The target is a DUF3293 domain-containing protein from Burkholderiaceae, and the sequence used may represent a single domain of it. Its site was a largely helical surface, with aromatic side chains set among charged ones and loops at the margins. The binder was a 112-residue nanobody (VHH), numbered sequentially along its chain rather than by an antibody scheme. All structures and binding effects described here were computed, not measured.

Target sequence: MDIRTKYEKLYKAATYKIHSVPPIPLKIDERNPELVKLMKKHQLKNAAIITPCNPGSCKMPMDYNERRIEFFKEILEQRKYFYLPADNCDKETGHWHEPSFWITDIRLPEAKQLAIDFGQNAFVYTTSYAAPRLIWLIKEKR

Starting nanobody: EVQLVESGGGLVQAGGSLRLSCVASGITVSTRIMAWYRQPPGNERDWVATIYQDITIYADSVKGRFTVSRDNAKNTLYLQMNSLEPEDTATYYCWDFARVIWGQGTLVTVSS

This is the structural model for those sequences.
Amino acid sequence: MDIRTKYEKLYKAATYKIHSVPPIPLKIDERNPELVKLMKKHQLKNAAIITPCNPGSCKMPMDYNERRIEFFKEILEQRKYFYLPADNCDKETGHWHEPSFWITDIRLPEAKQLAIDFGQNAFVYTTSYAAPRLIWLIKEKR
Amino acid sequence: EVQLVESGGGLVQAGGSLRLSCVASGITVSTRIMAWYRQPPGNERDWVATIYQDITIYADSVKGRFTVSRDNAKNTLYLQMNSLEPEDTATYYCWDFARVIWGQGTLVTVSS
Repeated sequence: MDIRTKYEKLYKAATYKIHSVPPIPLKIDERNPELVKLMKKHQLKNAAIITPCNPGSCKMPMDYNERRIEFFKEILEQRKYFYLPADNCDKETGHWHEPSFWITDIRLPEAKQLAIDFGQNAFVYTTSYAAPRLIWLIKEKR
Repeated sequence: EVQLVESGGGLVQAGGSLRLSCVASGITVSTRIMAWYRQPPGNERDWVATIYQDITIYADSVKGRFTVSRDNAKNTLYLQMNSLEPEDTATYYCWDFARVIWGQGTLVTVSS
């Protein structure tokens, strides 16, 4: 079973919350008027939600993920990205809660590379003109 | 296939120095987020240092004594360890942030 087939339903079912004021909960493939409004107000066209935690969807001890979070923030700051805290959770099962970051003014190739560098299977791409969508970094095998 | 092979461990007296190597294949060390971890005997794995491009960070316990570097031509990550203390005794591992695979490690023993 390839990784995409194993996790796609879970990732699409999750809620991705941007910790703006007020917070904005997102669902994959569902247009979010509050996100569009926020992005247009600040003249943002492209952004991404990326987690530095749990590479390959392998749950890691908290101290391991804290080191990854700290280094992720250092990269974002050195590259001068604006970001807000975010998280994703599976409301239906409660098994999964994961810190992440909403990173603004990041183009798709750069977001892909950052997520690859942290060993992620996928991330959420958010634009002012379309619904949030999953971007897969591994190919589906059949 | 990605492989990480650590070497350079051995027995050294307190106050001494040692340089560890991690030779990589299947990845390019210069473009990856790479780290050193260590596992003291009978204990959990501890983070030592992380390097990515020109960014390097160190655990407080090794700051000023350990230096991470790399040789891109040899696709090799290094850990220079100076002023070694018995508490530095551990098996040392290199790690690619994109992977959950550990190498076999290299044992460093620091005698008092």

The starting design served as the first lead. Each variant was built on, and compared with, the current lead. Edited positions always belong to the binder.

The first variant carried I33V in CDR1, where isoleucine lay against target F71, D117 and F118. The predicted result was improved binding, and the edit was carried forward. Valine kept all three contacts, while binder V100 lost touch with target C58. A slightly smaller branched side chain may have fitted more easily between the two aromatic rings.

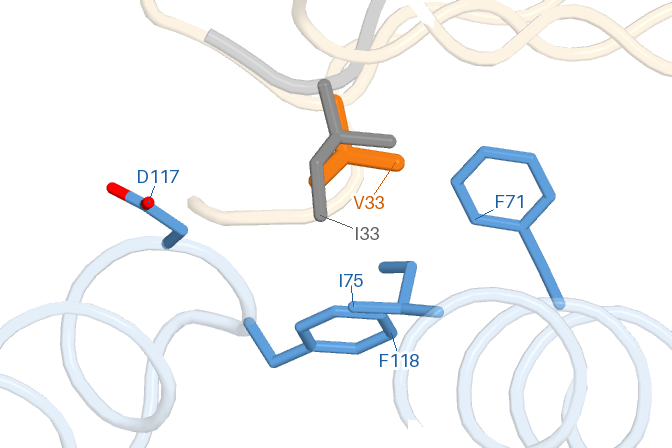
I33V near target F71, D117 and F118, with the old side chain in gray, the new one in orange and target residues in blue. Only one of the repeated predictions is pictured each time, with dashes for its possible hydrogen bonds; only those that persist from model to model count as bonds in the text.

The next variant combined I57K/R99L/V100N. In CDR2, I57 contacted target F71 and E74; in CDR3, R99 grazed target E140 and V100 met P55 and M60. Against the target, this variant was predicted to outperform the current lead, and it took its place. K57 and N100 kept their predecessors' partners, L99 rested against target E140 and R142, and binder W95 gained contact with target R68. Lysine near an acid and removal of a positive charge near R142 were both plausible benefits, but neither was isolated.

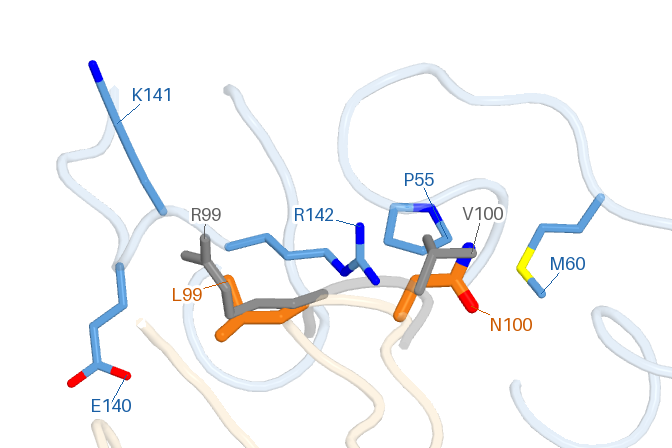
V100N and R99L with target P55, M60, E140, K141 and R142.

K57R altered the lysine lying against target F71 and E74. Taken alone, this edit was expected to loosen binding, and it was dropped. Arginine kept both contacts and formed a salt bridge with E74, but binder W95 lost target R68. An exposed ion pair may have been worth too little to offset that change.

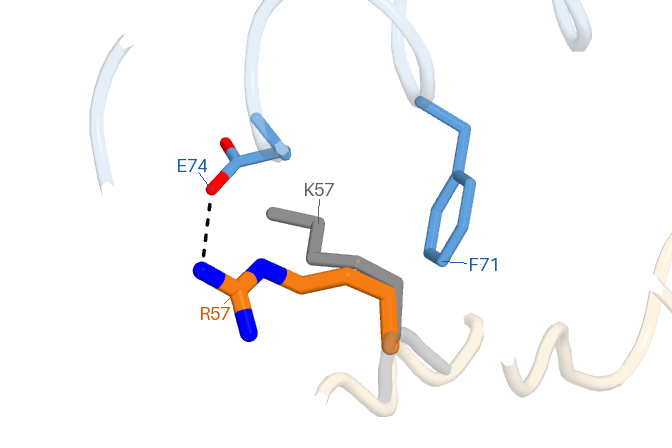
K57R with target F71 and E74.

In T31Y/F97D/N100Y, the original T31 of CDR1 only brushed target D117. F97 of CDR3 contacted target R68 and F118, its backbone hydrogen-bonding to R68, and N100 met target P55 and M60. Weaker binding was computed, and the lead was kept. The pose shifted: D97 formed a salt bridge with R68 and a backbone hydrogen bond to target Y64 but left F118, Y100 met M60 and Y64, and Y31 remained marginal. Binder Y37, K57 and W95 also lost contacts. The new ion pair may not have compensated for the missing ring, although the edits could not be separated.

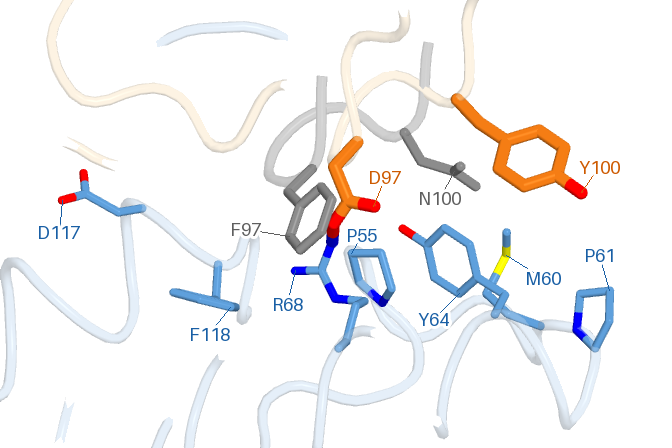
F97D and N100Y with target P55, M60, Y64, R68 and F118.

M34I changed a CDR1 residue that had no persistent contact with the target. Modeling suggested that the binder gained affinity, and the variant became the current lead. Isoleucine made no persistent contact either, so the interface offered no explanation. This position usually faces the nanobody core and might have influenced how the loop was supported.

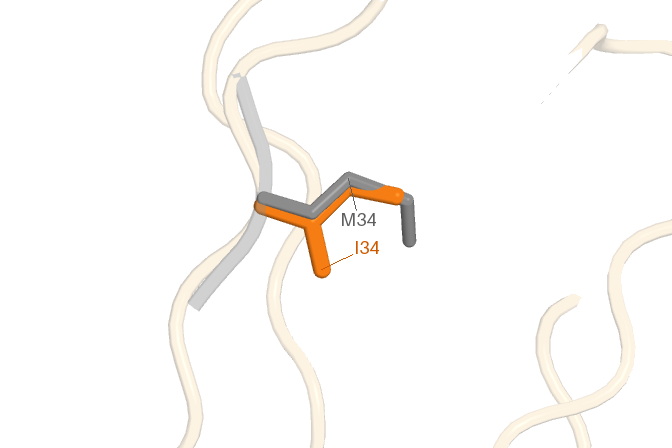
M34I, with no target residue close enough to be drawn.

W95I/A98L changed two CDR3 residues: W95, which spanned target M60, Y64 and R68, and A98, which sat against target D117. The pair was predicted to worsen binding severely and was discarded. No reliable bound arrangement emerged. Leucine may have crowded the space at 98, or isoleucine may have suited 95 poorly.

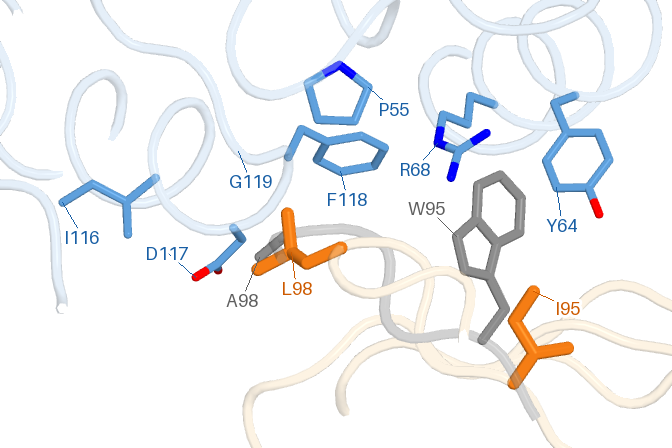
A98L and W95I with target Y64, R68, D117 and F118.

T28I replaced a CDR1 threonine that lacked stable contact with the target. Predicted binding was essentially unaffected, and the edit was not retained. Isoleucine also stayed clear of the target, so its added nonpolar surface presumably had nothing to bury against.

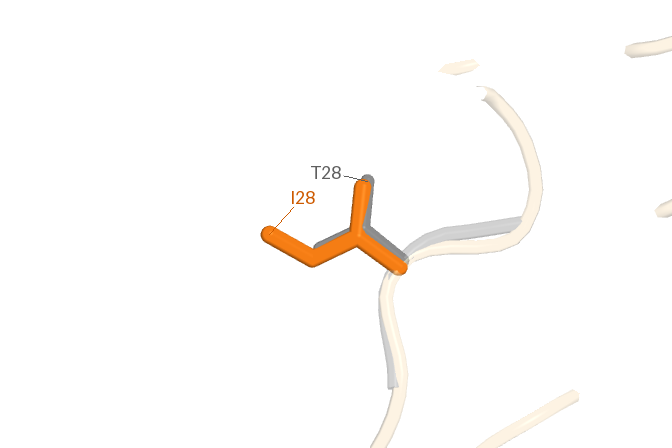
T28I, with no target residue near enough to be shown.

F97N removed the ring that lay against target R68 and F118, at the position whose backbone hydrogen-bonded to R68. This variant performed far worse than the current lead in the predictions and was rejected. It could not be placed on the target with confidence. Because asparagine could in principle keep the backbone bond, the loss pointed to the ring itself, which can pack against both an arginine and another aromatic.

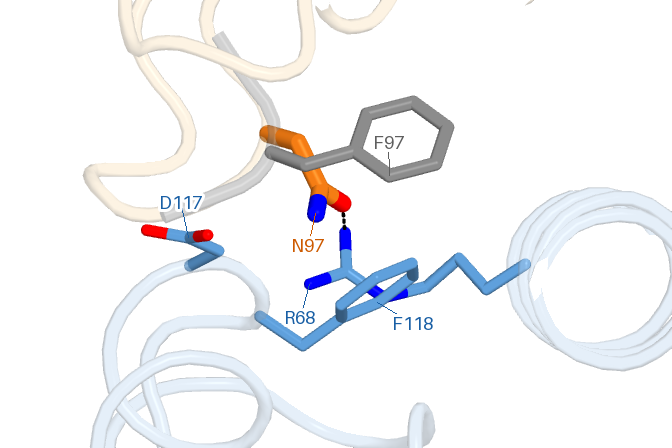
F97N with target R68, D117 and F118.

T31W/L99F introduced aromatics where T31 skimmed target D117 and L99 contacted target E140. Together, the edits were expected to make the binder hold less tightly, and neither was kept. W31 remained marginal, and F99 had no lasting target contact. Extra bulk thus added no packing, and leucine may have fitted better beside E140.

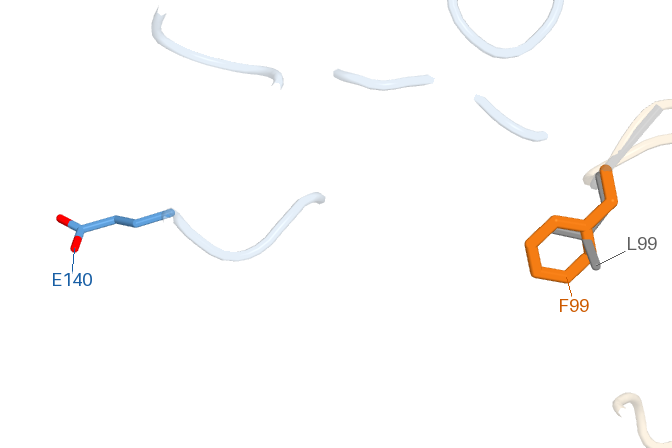
L99F with target E140.

V33H changed the valine lying against target F71 and F118. Much weaker binding was computed, and valine stayed. The variant had no dependable binding pose. Given the earlier preference for valine over isoleucine, histidine was probably too large, and perhaps too polar, for this aromatic niche.

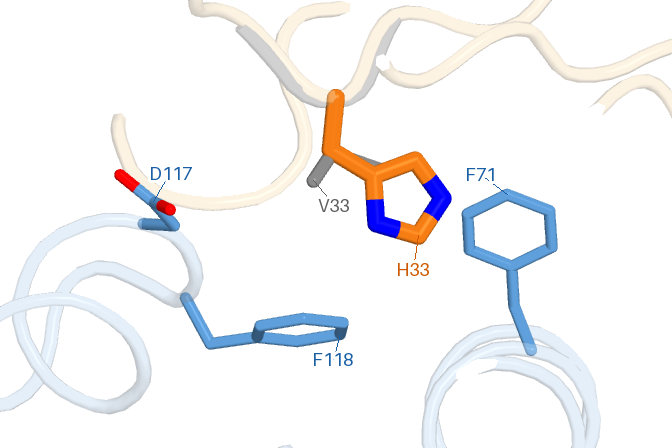
V33H, laid onto the earlier design's pose, with target F71, D117 and F118.

T50V exchanged a hydroxyl for a methyl group in CDR2, where threonine contacted target F71. Modeling suggested that the binder retained about the same affinity, and the lead was unchanged. Valine kept the F71 contact, although binder K57 lost target E74. The two side chains are similar in shape, which seemed to matter more here than polarity.

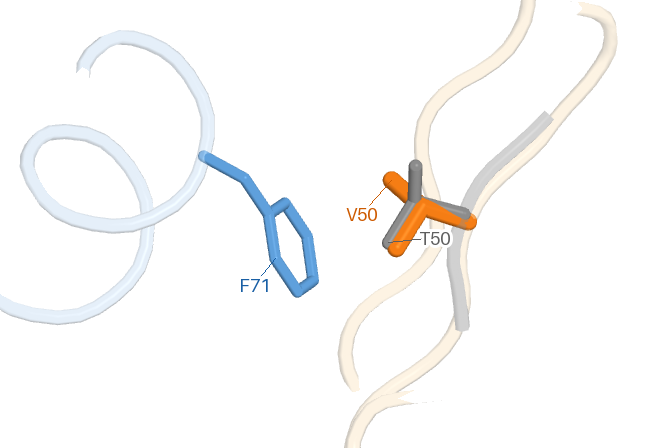
T50V with target F71.

Y52D replaced a CDR2 tyrosine that touched target F71, I75 and D117 and hydrogen-bonded to D117. Predicted binding deteriorated sharply, and the edit was discarded. Aspartate reached only F71, the pose moved, and binder Q53 lost a hydrogen bond to target R79. The substitution removed a broad packing surface and probably placed like charges too close together at D117.

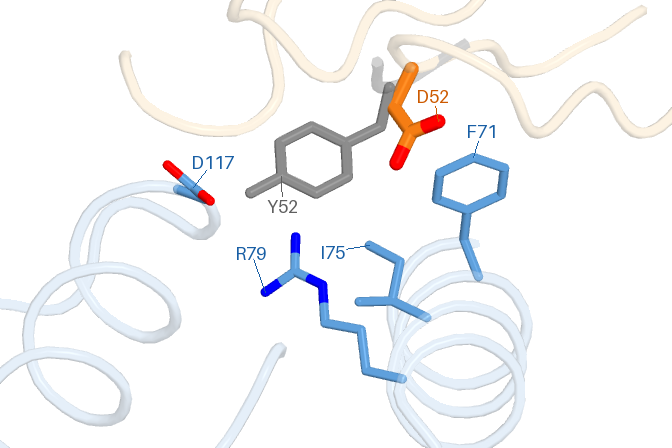
Y52D with target F71, I75, R79 and D117.

T31E/W95L changed the threonine at the fringe of target D117 and the tryptophan covering target M60, Y64 and R68. The predicted result was improved binding, and both edits entered the current lead. E31 remained peripheral, and L95 touched only Y64. Binder N100 gained a hydrogen bond to Y64 while losing M60, binder I55 gained target E74, and binder Y37 lost Y64. The smaller residue at 95 may have let CDR3 settle differently around Y64, although a contribution from E31 could not be excluded. Tryptophan was evidently dispensable, so the earlier W95I/A98L result more likely reflected leucine at 98 or the branching of isoleucine.

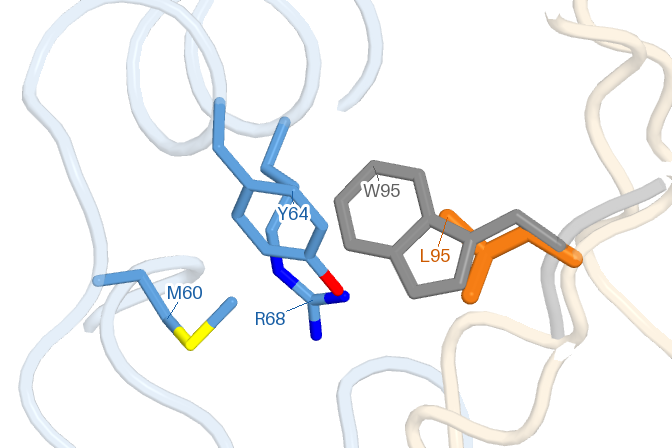
W95L with target M60, Y64 and R68.

L95T shortened the side chain resting against target Y64. This variant was predicted to perform worse than the current lead and was set aside. Threonine made no sustained target contact, suggesting that the position needed enough nonpolar reach to meet Y64.

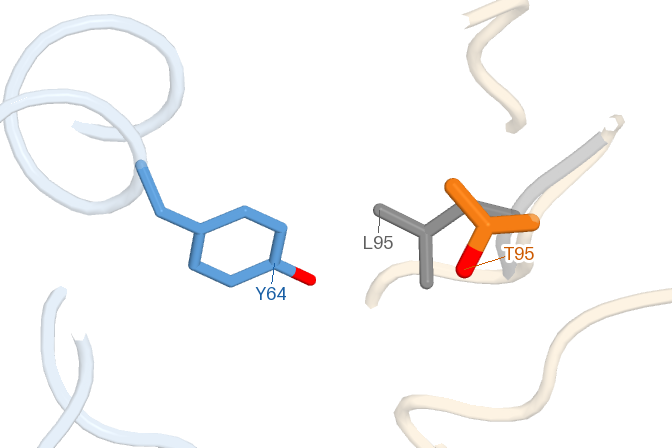
L95T with target Y64.

Y52V replaced the tyrosine that, in the current lead, contacted target F71, I75 and D117 and hydrogen-bonded to both R79 and D117. On its own, the edit was expected to weaken binding greatly, and it was rejected. Valine kept F71 and I75 but lost D117 and both hydrogen bonds, and binder I55 lost target E74. Together with Y52D, this suggested that both the long ring and its hydroxyl were useful.

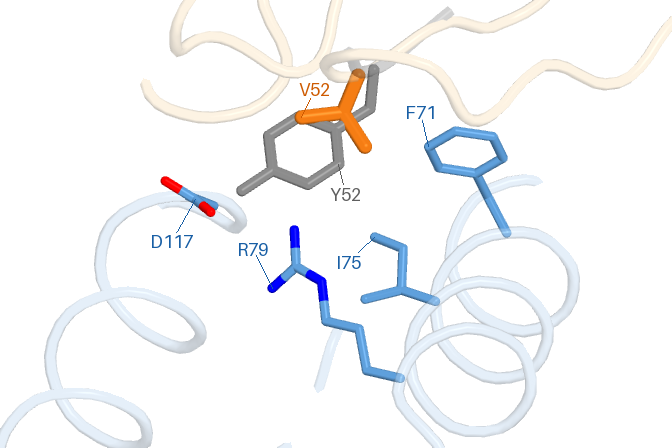
Y52V with target F71, I75, R79 and D117.

A98N enlarged the alanine that sat against target D117 and shared a backbone-to-backbone hydrogen bond with it. Far weaker binding was computed, and alanine was retained. Asparagine hydrogen-bonded to target R68 and the D117 backbone and touched F118. However, binder Y52 lost its bond to target R79, and binder I55 and K57 both lost E74. A larger residue here may have disturbed the seating of CDR2, a size limit also consistent with W95I/A98L.

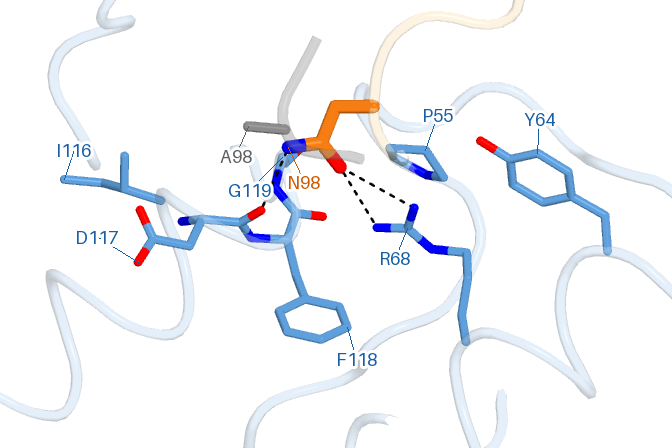
A98N with target R68, D117 and F118.

The best design overall carried T31E/I33V/M34I/I57K/W95L/R99L/V100N. It was predicted to bind far better than the starting nanobody, with a confidently modeled interface.

Final nanobody: EVQLVESGGGLVQAGGSLRLSCVASGITVSERVIAWYRQPPGNERDWVATIYQDITKYADSVKGRFTVSRDNAKNTLYLQMNSLEPEDTATYYCLDFALNIWGQGTLVTVSS

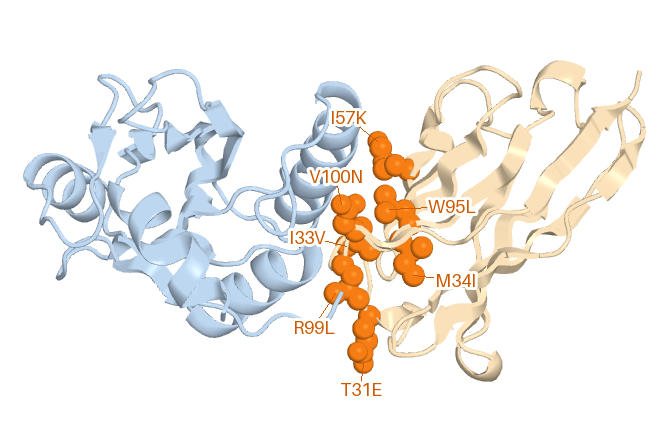
The whole final complex, with the target in pale blue, the binder in pale orange and side chains that differ from the start as orange spheres.

Overall, the predictions favored a binder that closely covered target F71 and F118 and secured D117 from both CDR2 and CDR3. Four binder positions appeared to carry the interface: a small aliphatic residue at 33 against both rings, tyrosine at 52 packing on the helix and bonding to R79 and D117, phenylalanine at 97 against R68 and F118, and alanine at 98 close to the D117 backbone. Around this core, the favored design had leucine at 95 and asparagine at 100 engaging target Y64, lysine at 57 beside E74, leucine at 99 beside E140, and isoleucine at 34 away from the target. Position 50 accepted threonine or valine, and 28 tolerated isoleucine. The predictions argued against larger residues at 33 or 98, loss of the rings at 52 or 97, and a short polar residue at 95. They also gave no reward for new salt bridges or hydrogen bonds that came at the expense of existing contacts.